Review of minibinder variants against antitoxin TacA3

The target is antitoxin TacA3 from Salmonella typhimurium.

Target sequence: MKTMPQIAIESNERLSLRVSTDAKKLIVRAAAIQQTNLTDFVVSNILPVAQKIVDAAERVYLTERDTKMIMEILDNPPAPNEKLLAAAFALPDMKK

Starting binder sequence: SAIEYIEILYYLVPPAGGFALHREKPSGEIVEFKIDEEQLKILKKYARRLKKAAREFKKAKKNRKKKKEKFLKEYLKFLKKLKEILESQ

The two are predicted to dock like this:
Amino acid sequence: MKTMPQIAIESNERLSLRVSTDAKKLIVRAAAIQQTNLTDFVVSNILPVAQKIVDAAERVYLTERDTKMIMEILDNPPAPNEKLLAAAFALPDMKK
Amino acid sequence: SAIEYIEILYYLVPPAGGFALHREKPSGEIVEFKIDEEQLKILKKYARRLKKAAREFKKAKKNRKKKKEKFLKEYLKFLKKLKEILESQ
Repeated sequence: MKTMPQIAIESNERLSLRVSTDAKKLIVRAAAIQQTNLTDFVVSNILPVAQKIVDAAERVYLTERDTKMIMEILDNPPAPNEKLLAAAFALPDMKK
Repeated sequence: SAIEYIEILYYLVPPAGGFALHREKPSGEIVEFKIDEEQLKILKKYARRLKKAAREFKKAKKNRKKKKEKFLKEYLKFLKKLKEILESQ
């Protein structure tokens, strides 16, 4: 694998950013200090942050008590009532 | 987010025994679920079908029994898919 300083980054996609002059100068300087190019510096530092955010958005937790409760409902669903009909209307709009 | 589509079950749990989905790890004994983008896309598909069936039943002046059965059918399909996703963990 191409795990040199330029870790296995697929450079087939373009990422374009508009930043302040001061921000760019700082980022360029930081990359130089770490002896890496601008792209690798930005990507290597942002990917862990992006991964953490994505992982958190995909993760949900339940207490053990609530887990038992939800699984029992899923195994033996109650009959529909007015609350269930209202819940169906509360689902987010998924157009587009 | 996945939480928006799962919270429909909140209305099924008795008020005294309601459940809570957490985005941050609470203290105590927990179970963690991961709902990736493809699984979320599937849940959204079934949720859209359920919402449509619910709307048609609520509006129905004729064939109300058939519209109710369609709503129930889509509700059970959504729950079955949610169950499969949660059990795949």

All structures and binding effects here are model predictions, and experiments might show something different.

The first mutant puts K34Y into the starting design, the initial incumbent. K34, on the binder's strand, rests against target E58. Predicted binding after K34Y is weaker. Y34 cannot be placed reliably, so its contacts offer no explanation, though losing a positive charge beside a glutamate may contribute.

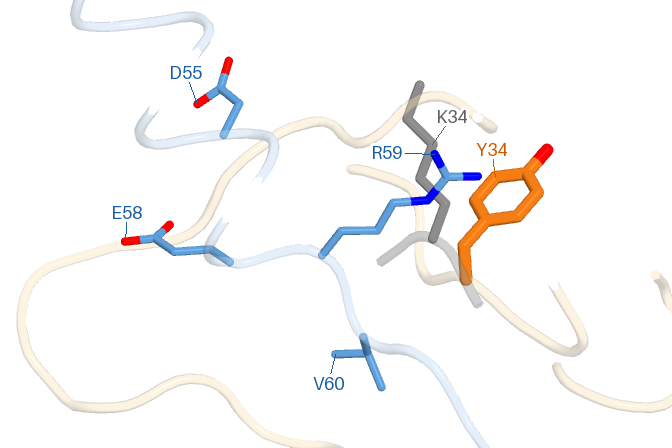
K34Y near target D55, E58, R59 and V60, with the old side chain in gray, the new one in orange and target residues in blue. Throughout, dashed lines are the polar contacts of just the one model drawn; some don't hold up in repeat predictions, and the text doesn't count them.

The next mutant combines H22M, A54W and L72S. Binder loop residue H22 has a backbone hydrogen bond and packing contact with target Y61, A54 in helix 2 grazes target L85, A88 and F89, and L72 in helix 3 touches target P80. In the model, this variant seems to bind less strongly than the incumbent. Its pose is uncertain. Tryptophan may be too large for the alanine's space, but no single substitution can be blamed.

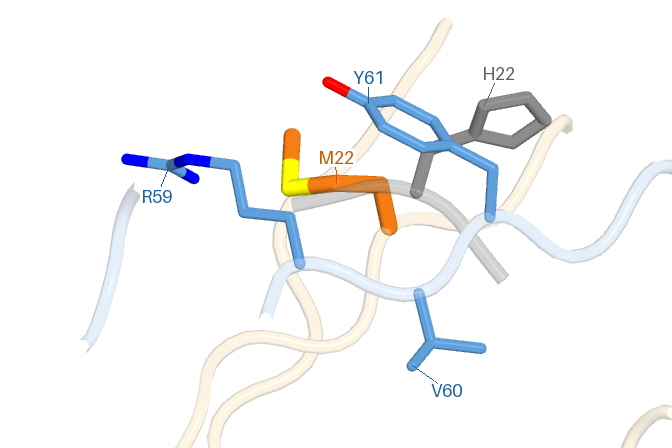
H22M near target R59, V60 and Y61, with the old binder laid onto the new pose.

H22I, E29K and K44E also come together. In the binder, H22 lies against target Y61, loop residue E29 makes a backbone hydrogen bond with the like-charged target E64, and K44 in helix 2 touches target M94. The prediction for this set is a setback. No dependable structure emerges, and the effects of the substitutions cannot be separated.

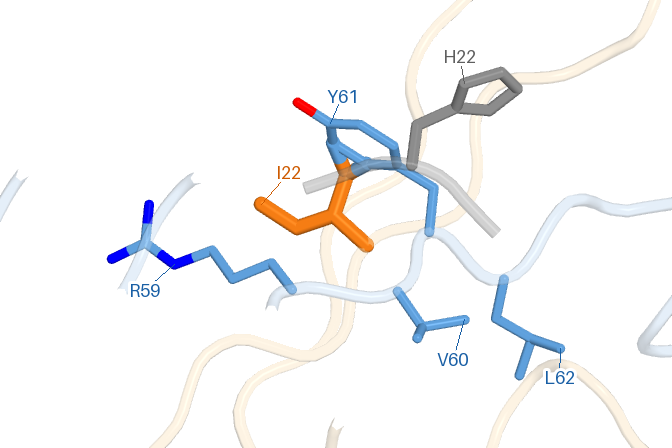
H22I near target R59, V60, Y61 and L62, with the old binder superposed on the new pose.

K58M changes a lysine in binder helix 2 that leans on target F89. Computed binding is on par with that of the incumbent, which stays. The methionine's position is unresolved, but its flexible chain could plausibly stand in for the hydrocarbon part of lysine.

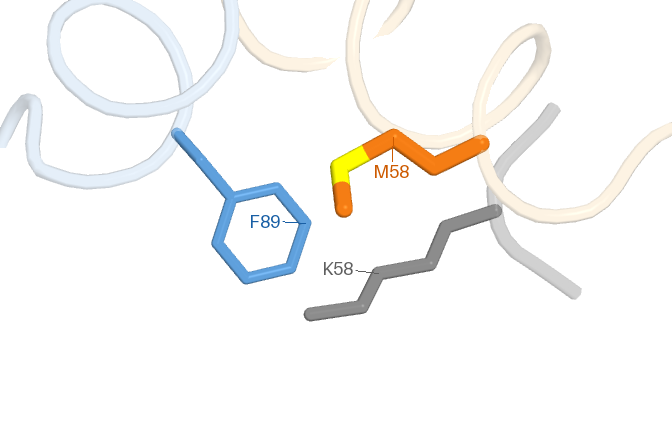
K58M beside target F89.

Another mutant carries K34N, K44V and L72W, replacing binder residues that touch target E58, M94 and P80, respectively. Binding after these substitutions is predicted to be weaker. The changes span the strand and two helices, and the modelled complex is too uncertain to locate the cause.

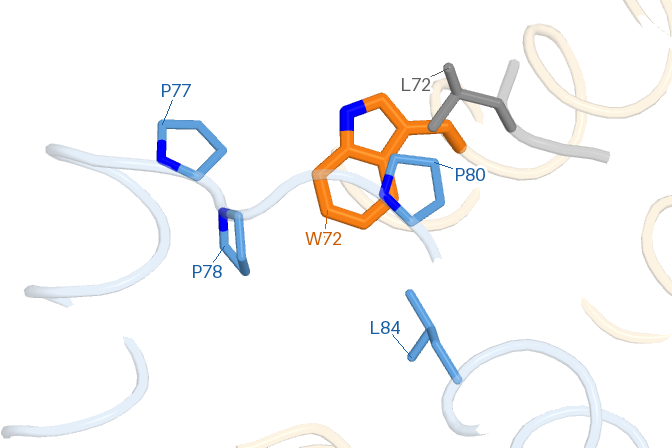
L72W near target P77, P78, P80 and L84.

A47L enlarges a residue in binder helix 2 that contacts target L91. The variant seems, by prediction, to bind about as strongly as the incumbent, and it is not kept. There is no trustworthy placement for the leucine, and its extra nonpolar surface brings no evident benefit.

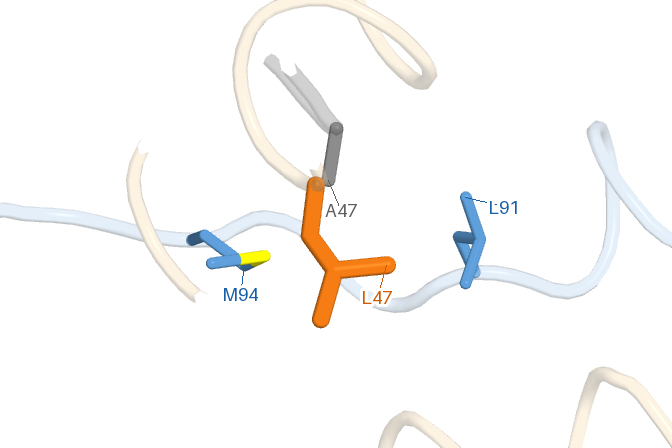
A47L near target L91 and M94.

F71E replaces a ring in binder helix 3 that sits among target P80, L84, L85 and A88. In computed terms, F71E is a setback. The new contacts are unclear, but a likely reason is that this nonpolar patch offers a carboxylate nothing to make up for the water it would lose.

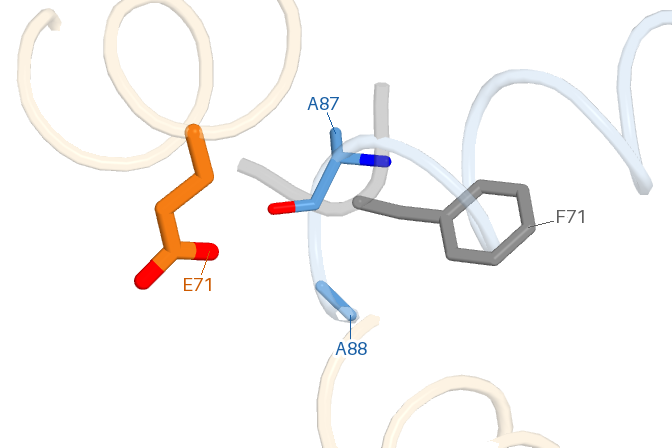
F71E near target A87 and A88, with the old binder overlaid on the new pose.

E29K is next tested alone, reversing the charge of the binder loop residue that lies against target E64 and hydrogen bonds to its backbone. Predicted binding is better than that of the incumbent, and E29K is carried forward. K29 still touches E64, without the backbone bond, and relief of charge repulsion is the probable benefit. The binder's S1 and A2 also engage the target around A57 and E58, while some packing is lost, including that of binder F33 with target M71. The earlier setback involving E29K therefore probably owes something to H22I, K44E or both.

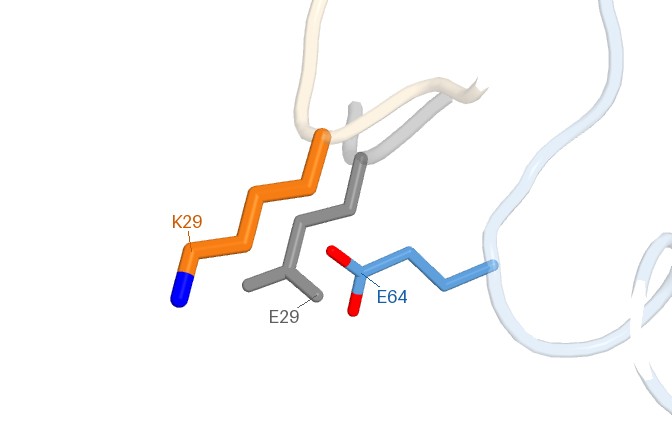
E29K beside target E64.

F19R alters a binder loop residue that covers target D66, M69 and I70. Modelled binding after F19R is stronger, and this mutant becomes the incumbent. R19 keeps no persistent contact with the target, so direct interactions do not explain the gain. Binder Y5, I6 and I8 now reach target L91, I70 and L84, respectively, while the S1 and A2 contacts disappear. The benefit may come from a different seating of helix 1.

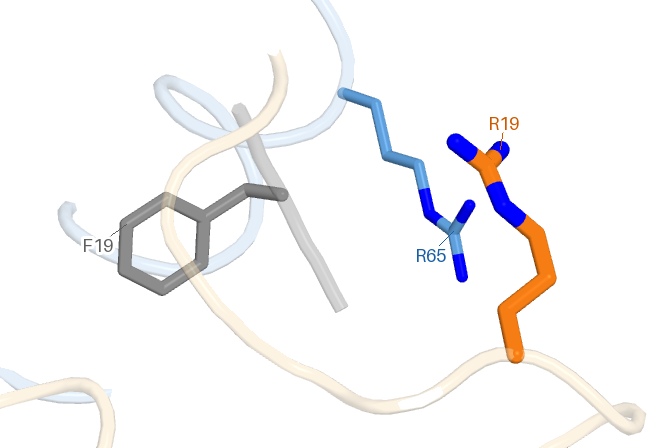
F19R near target R65, with the old binder laid onto the new pose.

I8L moves a side-chain branch in binder helix 1, where I8 nestles against target L84, A87 and L91. The prediction suggests that this variant binds far less strongly than the incumbent. No reliable pose is available to account for so large an effect from so small a chemical change.

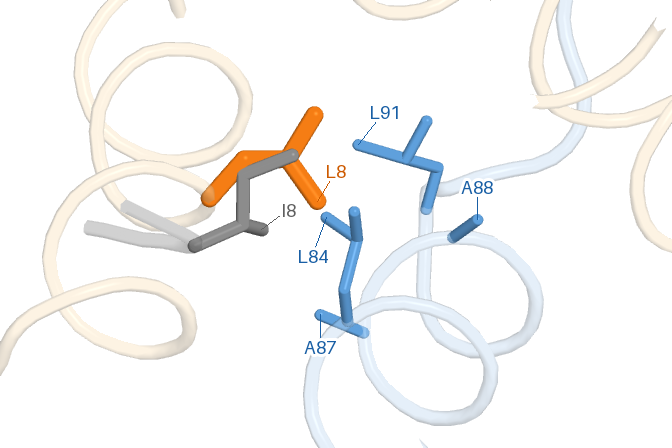
I8L near target L84, A87, A88 and L91.

The following mutant joins E4I, I8L and K44D. In binder helix 1, E4 touches target P92 and I8 meets target L84, A87 and L91, while binder K44 by now has no stable partner. The predicted result is an improvement, and all three substitutions enter the incumbent. I4 lies on target P92, L8 retains target A87 and L91, and D44 touches target M94. Binder K51 and A54 gain packing with target L91 and F89, respectively, although binder K34 now sits near the like-charged target R59. Isoleucine may suit the proline ring better than glutamate does, but neither E4I nor K44D is isolated. Given how I8L fares alone, its effect appears to depend on the accompanying changes, or to be outweighed by them.

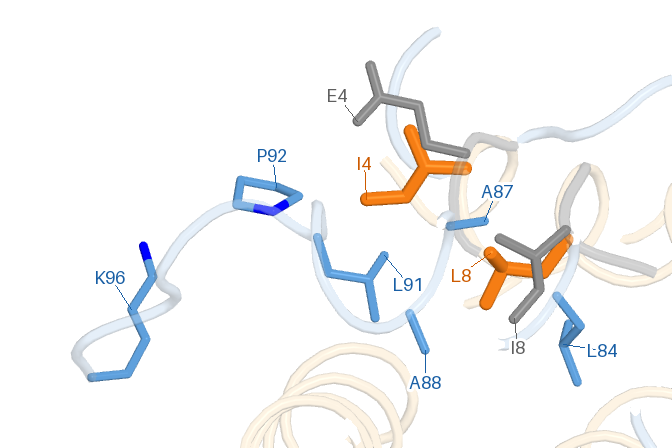
I8L and E4I near target L84, A87, A88, L91, P92 and K96.

A47F places a ring in binder helix 2, where the alanine now only brushes target L91. Expected binding is worse than that of the incumbent. F47 does pack against L91, but binder L8 loses target A87 and L91, and binder I4 loses target P92. The ring may compete with helix 1 for the same surface. Leucine, which is smaller, is neutral here in the starting design.

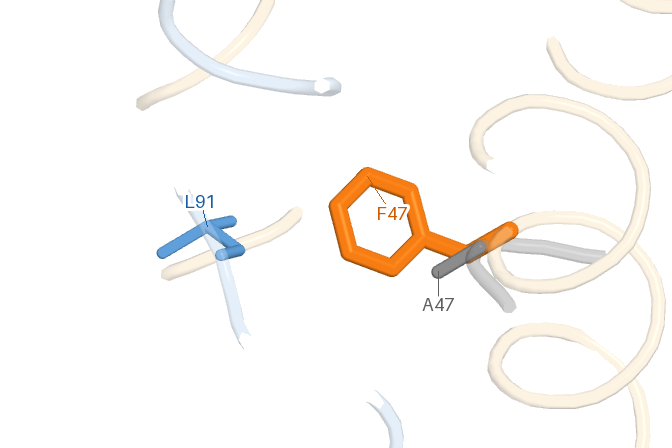
A47F beside target L91.

K34H replaces the binder strand lysine that lies near the positive charge of target R59. Predicted binding after K34H is about the same, and the incumbent stays. H34 touches and hydrogen bonds to target E58, and the like-charge pairing is gone. These changes look favorable, so the flat result suggests that the repulsion costs little.

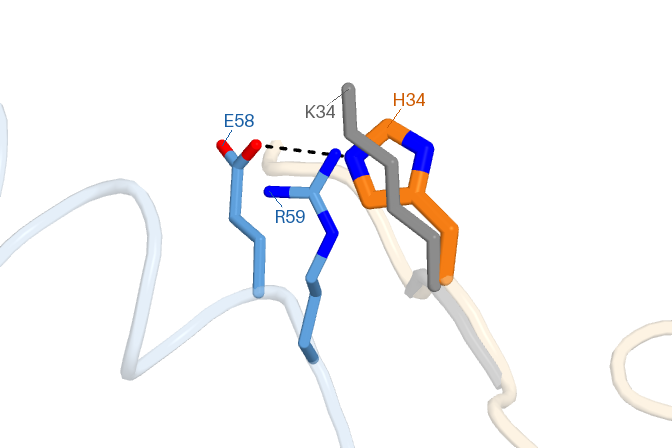
K34H near target E58 and R59.

L72R changes the residue in binder helix 3 that rests on target P80. In the model, the variant seems to bind about as strongly as the incumbent, and it is not adopted. R72 keeps P80 and adds target A79. Arginine's hydrocarbon stem can probably supply the packing that leucine provides.

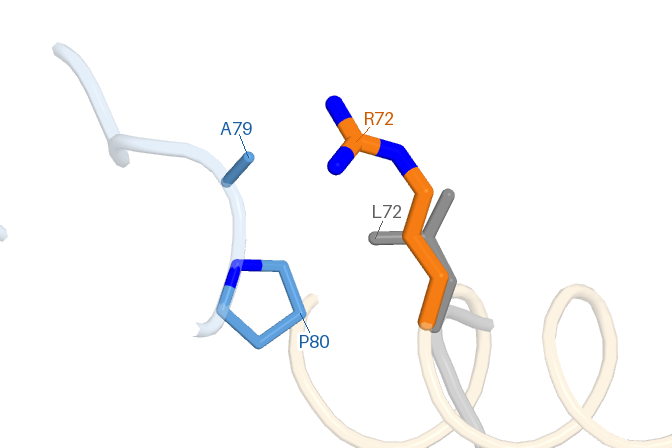
L72R near target A79 and P80.

Y10M replaces a tyrosine in binder helix 1 that hydrogen bonds to target D66 and lies against both D66 and I70. The computed change is neutral, so Y10 remains. M10 touches only I70, while binder R19 forms a salt bridge with D66 and approaches the like-charged target R65. That bridge may offset the lost hydrogen bond.

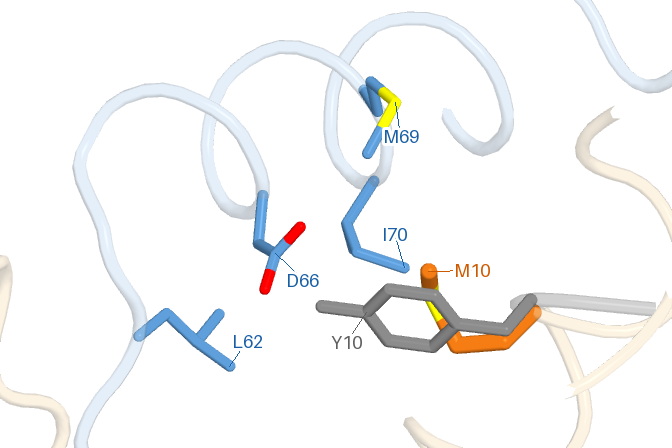
Y10M near target L62, D66, M69 and I70.

S1F, R23N and F71H are made together. The binder's terminal S1 skims target A57, its loop residue R23 contacts target L62, and F71 in helix 3 covers target P80 and L85. Predicted binding is worse than that of the incumbent. F1 settles on A57, N23 has no lasting contact, and H71 keeps L85 but loses P80. A cost for polarity at binder position 71 would agree with F71E, though the other substitutions may share responsibility.

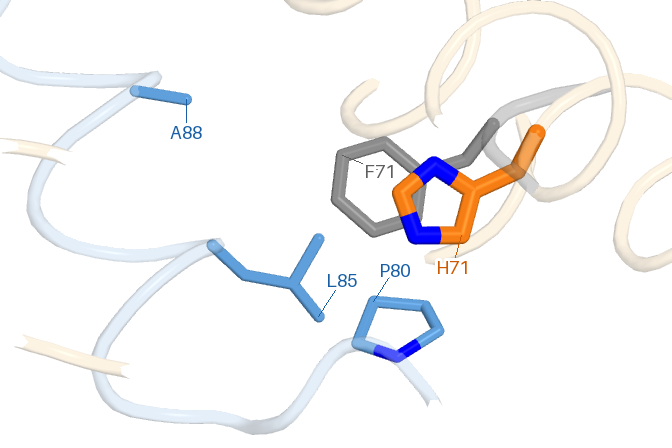
F71H near target P80, L85 and A88.

I6F enlarges a residue in binder helix 1 that fits against target V60, L62 and I70. Binding after I6F is computed to be weaker. F6 keeps the same partners, but along the helix, binder I4, L8 and L9 lose target P92, L91 and I70, respectively. Some new contacts form, including with target M94, yet the ring likely pushes helix 1 into a poorer fit.

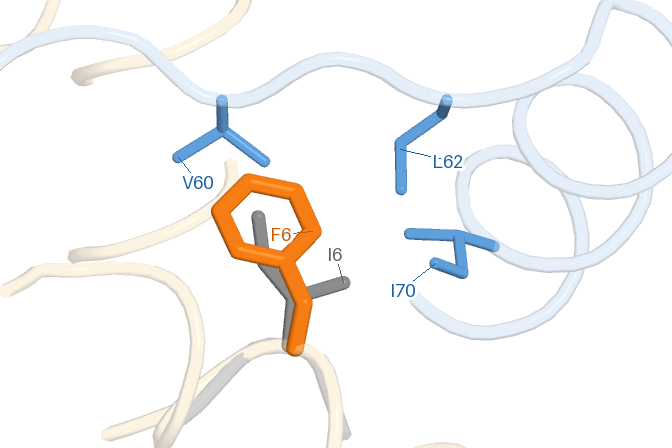
I6F near target V60, L62 and I70.

The best design of the series carries E4I, I8L, F19R, E29K and K44D. It ranks far above the start in predicted binding, and its modelled interface is moderately confident.

Final binder sequence: SAIIYIELLYYLVPPAGGRALHREKPSGKIVEFKIDEEQLKILDKYARRLKKAAREFKKAKKNRKKKKEKFLKEYLKFLKKLKEILESQ

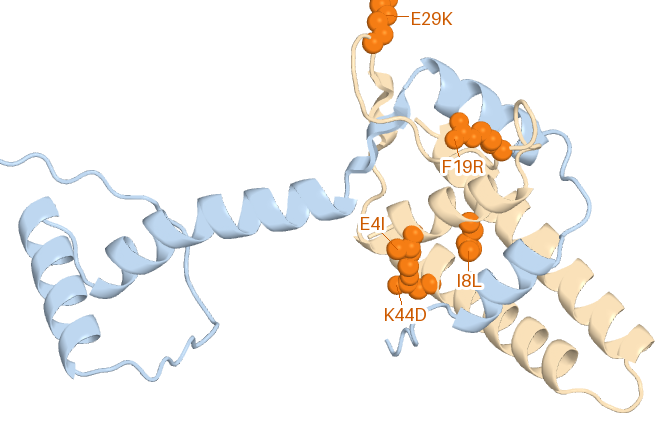
The whole final complex, with the target in pale blue, the binder in pale orange and side chains that differ from the start as orange spheres.

The predictions favor a binder that pairs with the target's strand and covers the nonpolar faces of its helices. Binder V31, F33 and I35 make backbone hydrogen bonds to target L62, V60 and E58. In binder helix 1, aliphatic residues at positions 4, 6, 8, 9 and 12 cover a surface that includes target V60, I70, L74, L84, L91 and P92. Binder L50, A54, F57 and F71 cover the patch around target L85, A88 and F89, while binder L79, L82 and L86 meet target M71 and L74. Many of these positions are never varied, so their roles rest on the modelled structure alone.

Among the polar positions, the predictions favor lysine over glutamate at binder position 29, beside target E64, and arginine over phenylalanine at 19, apparently for an indirect reason. Binder E32, K51 and K83 form modelled salt bridges with target R59, D93 and D75. Binder I4, L8 and D44 are best kept as a set, while Y10M, K34H, A47L, K58M and L72R are each tolerated where tested, without predicted gain. The predictions disfavor I8L alone, tyrosine at binder position 34, glutamate and possibly other polar residues at 71, and phenylalanine at 6 or 47, where added bulk appears to cost helix 1 its packing against target L91 and P92.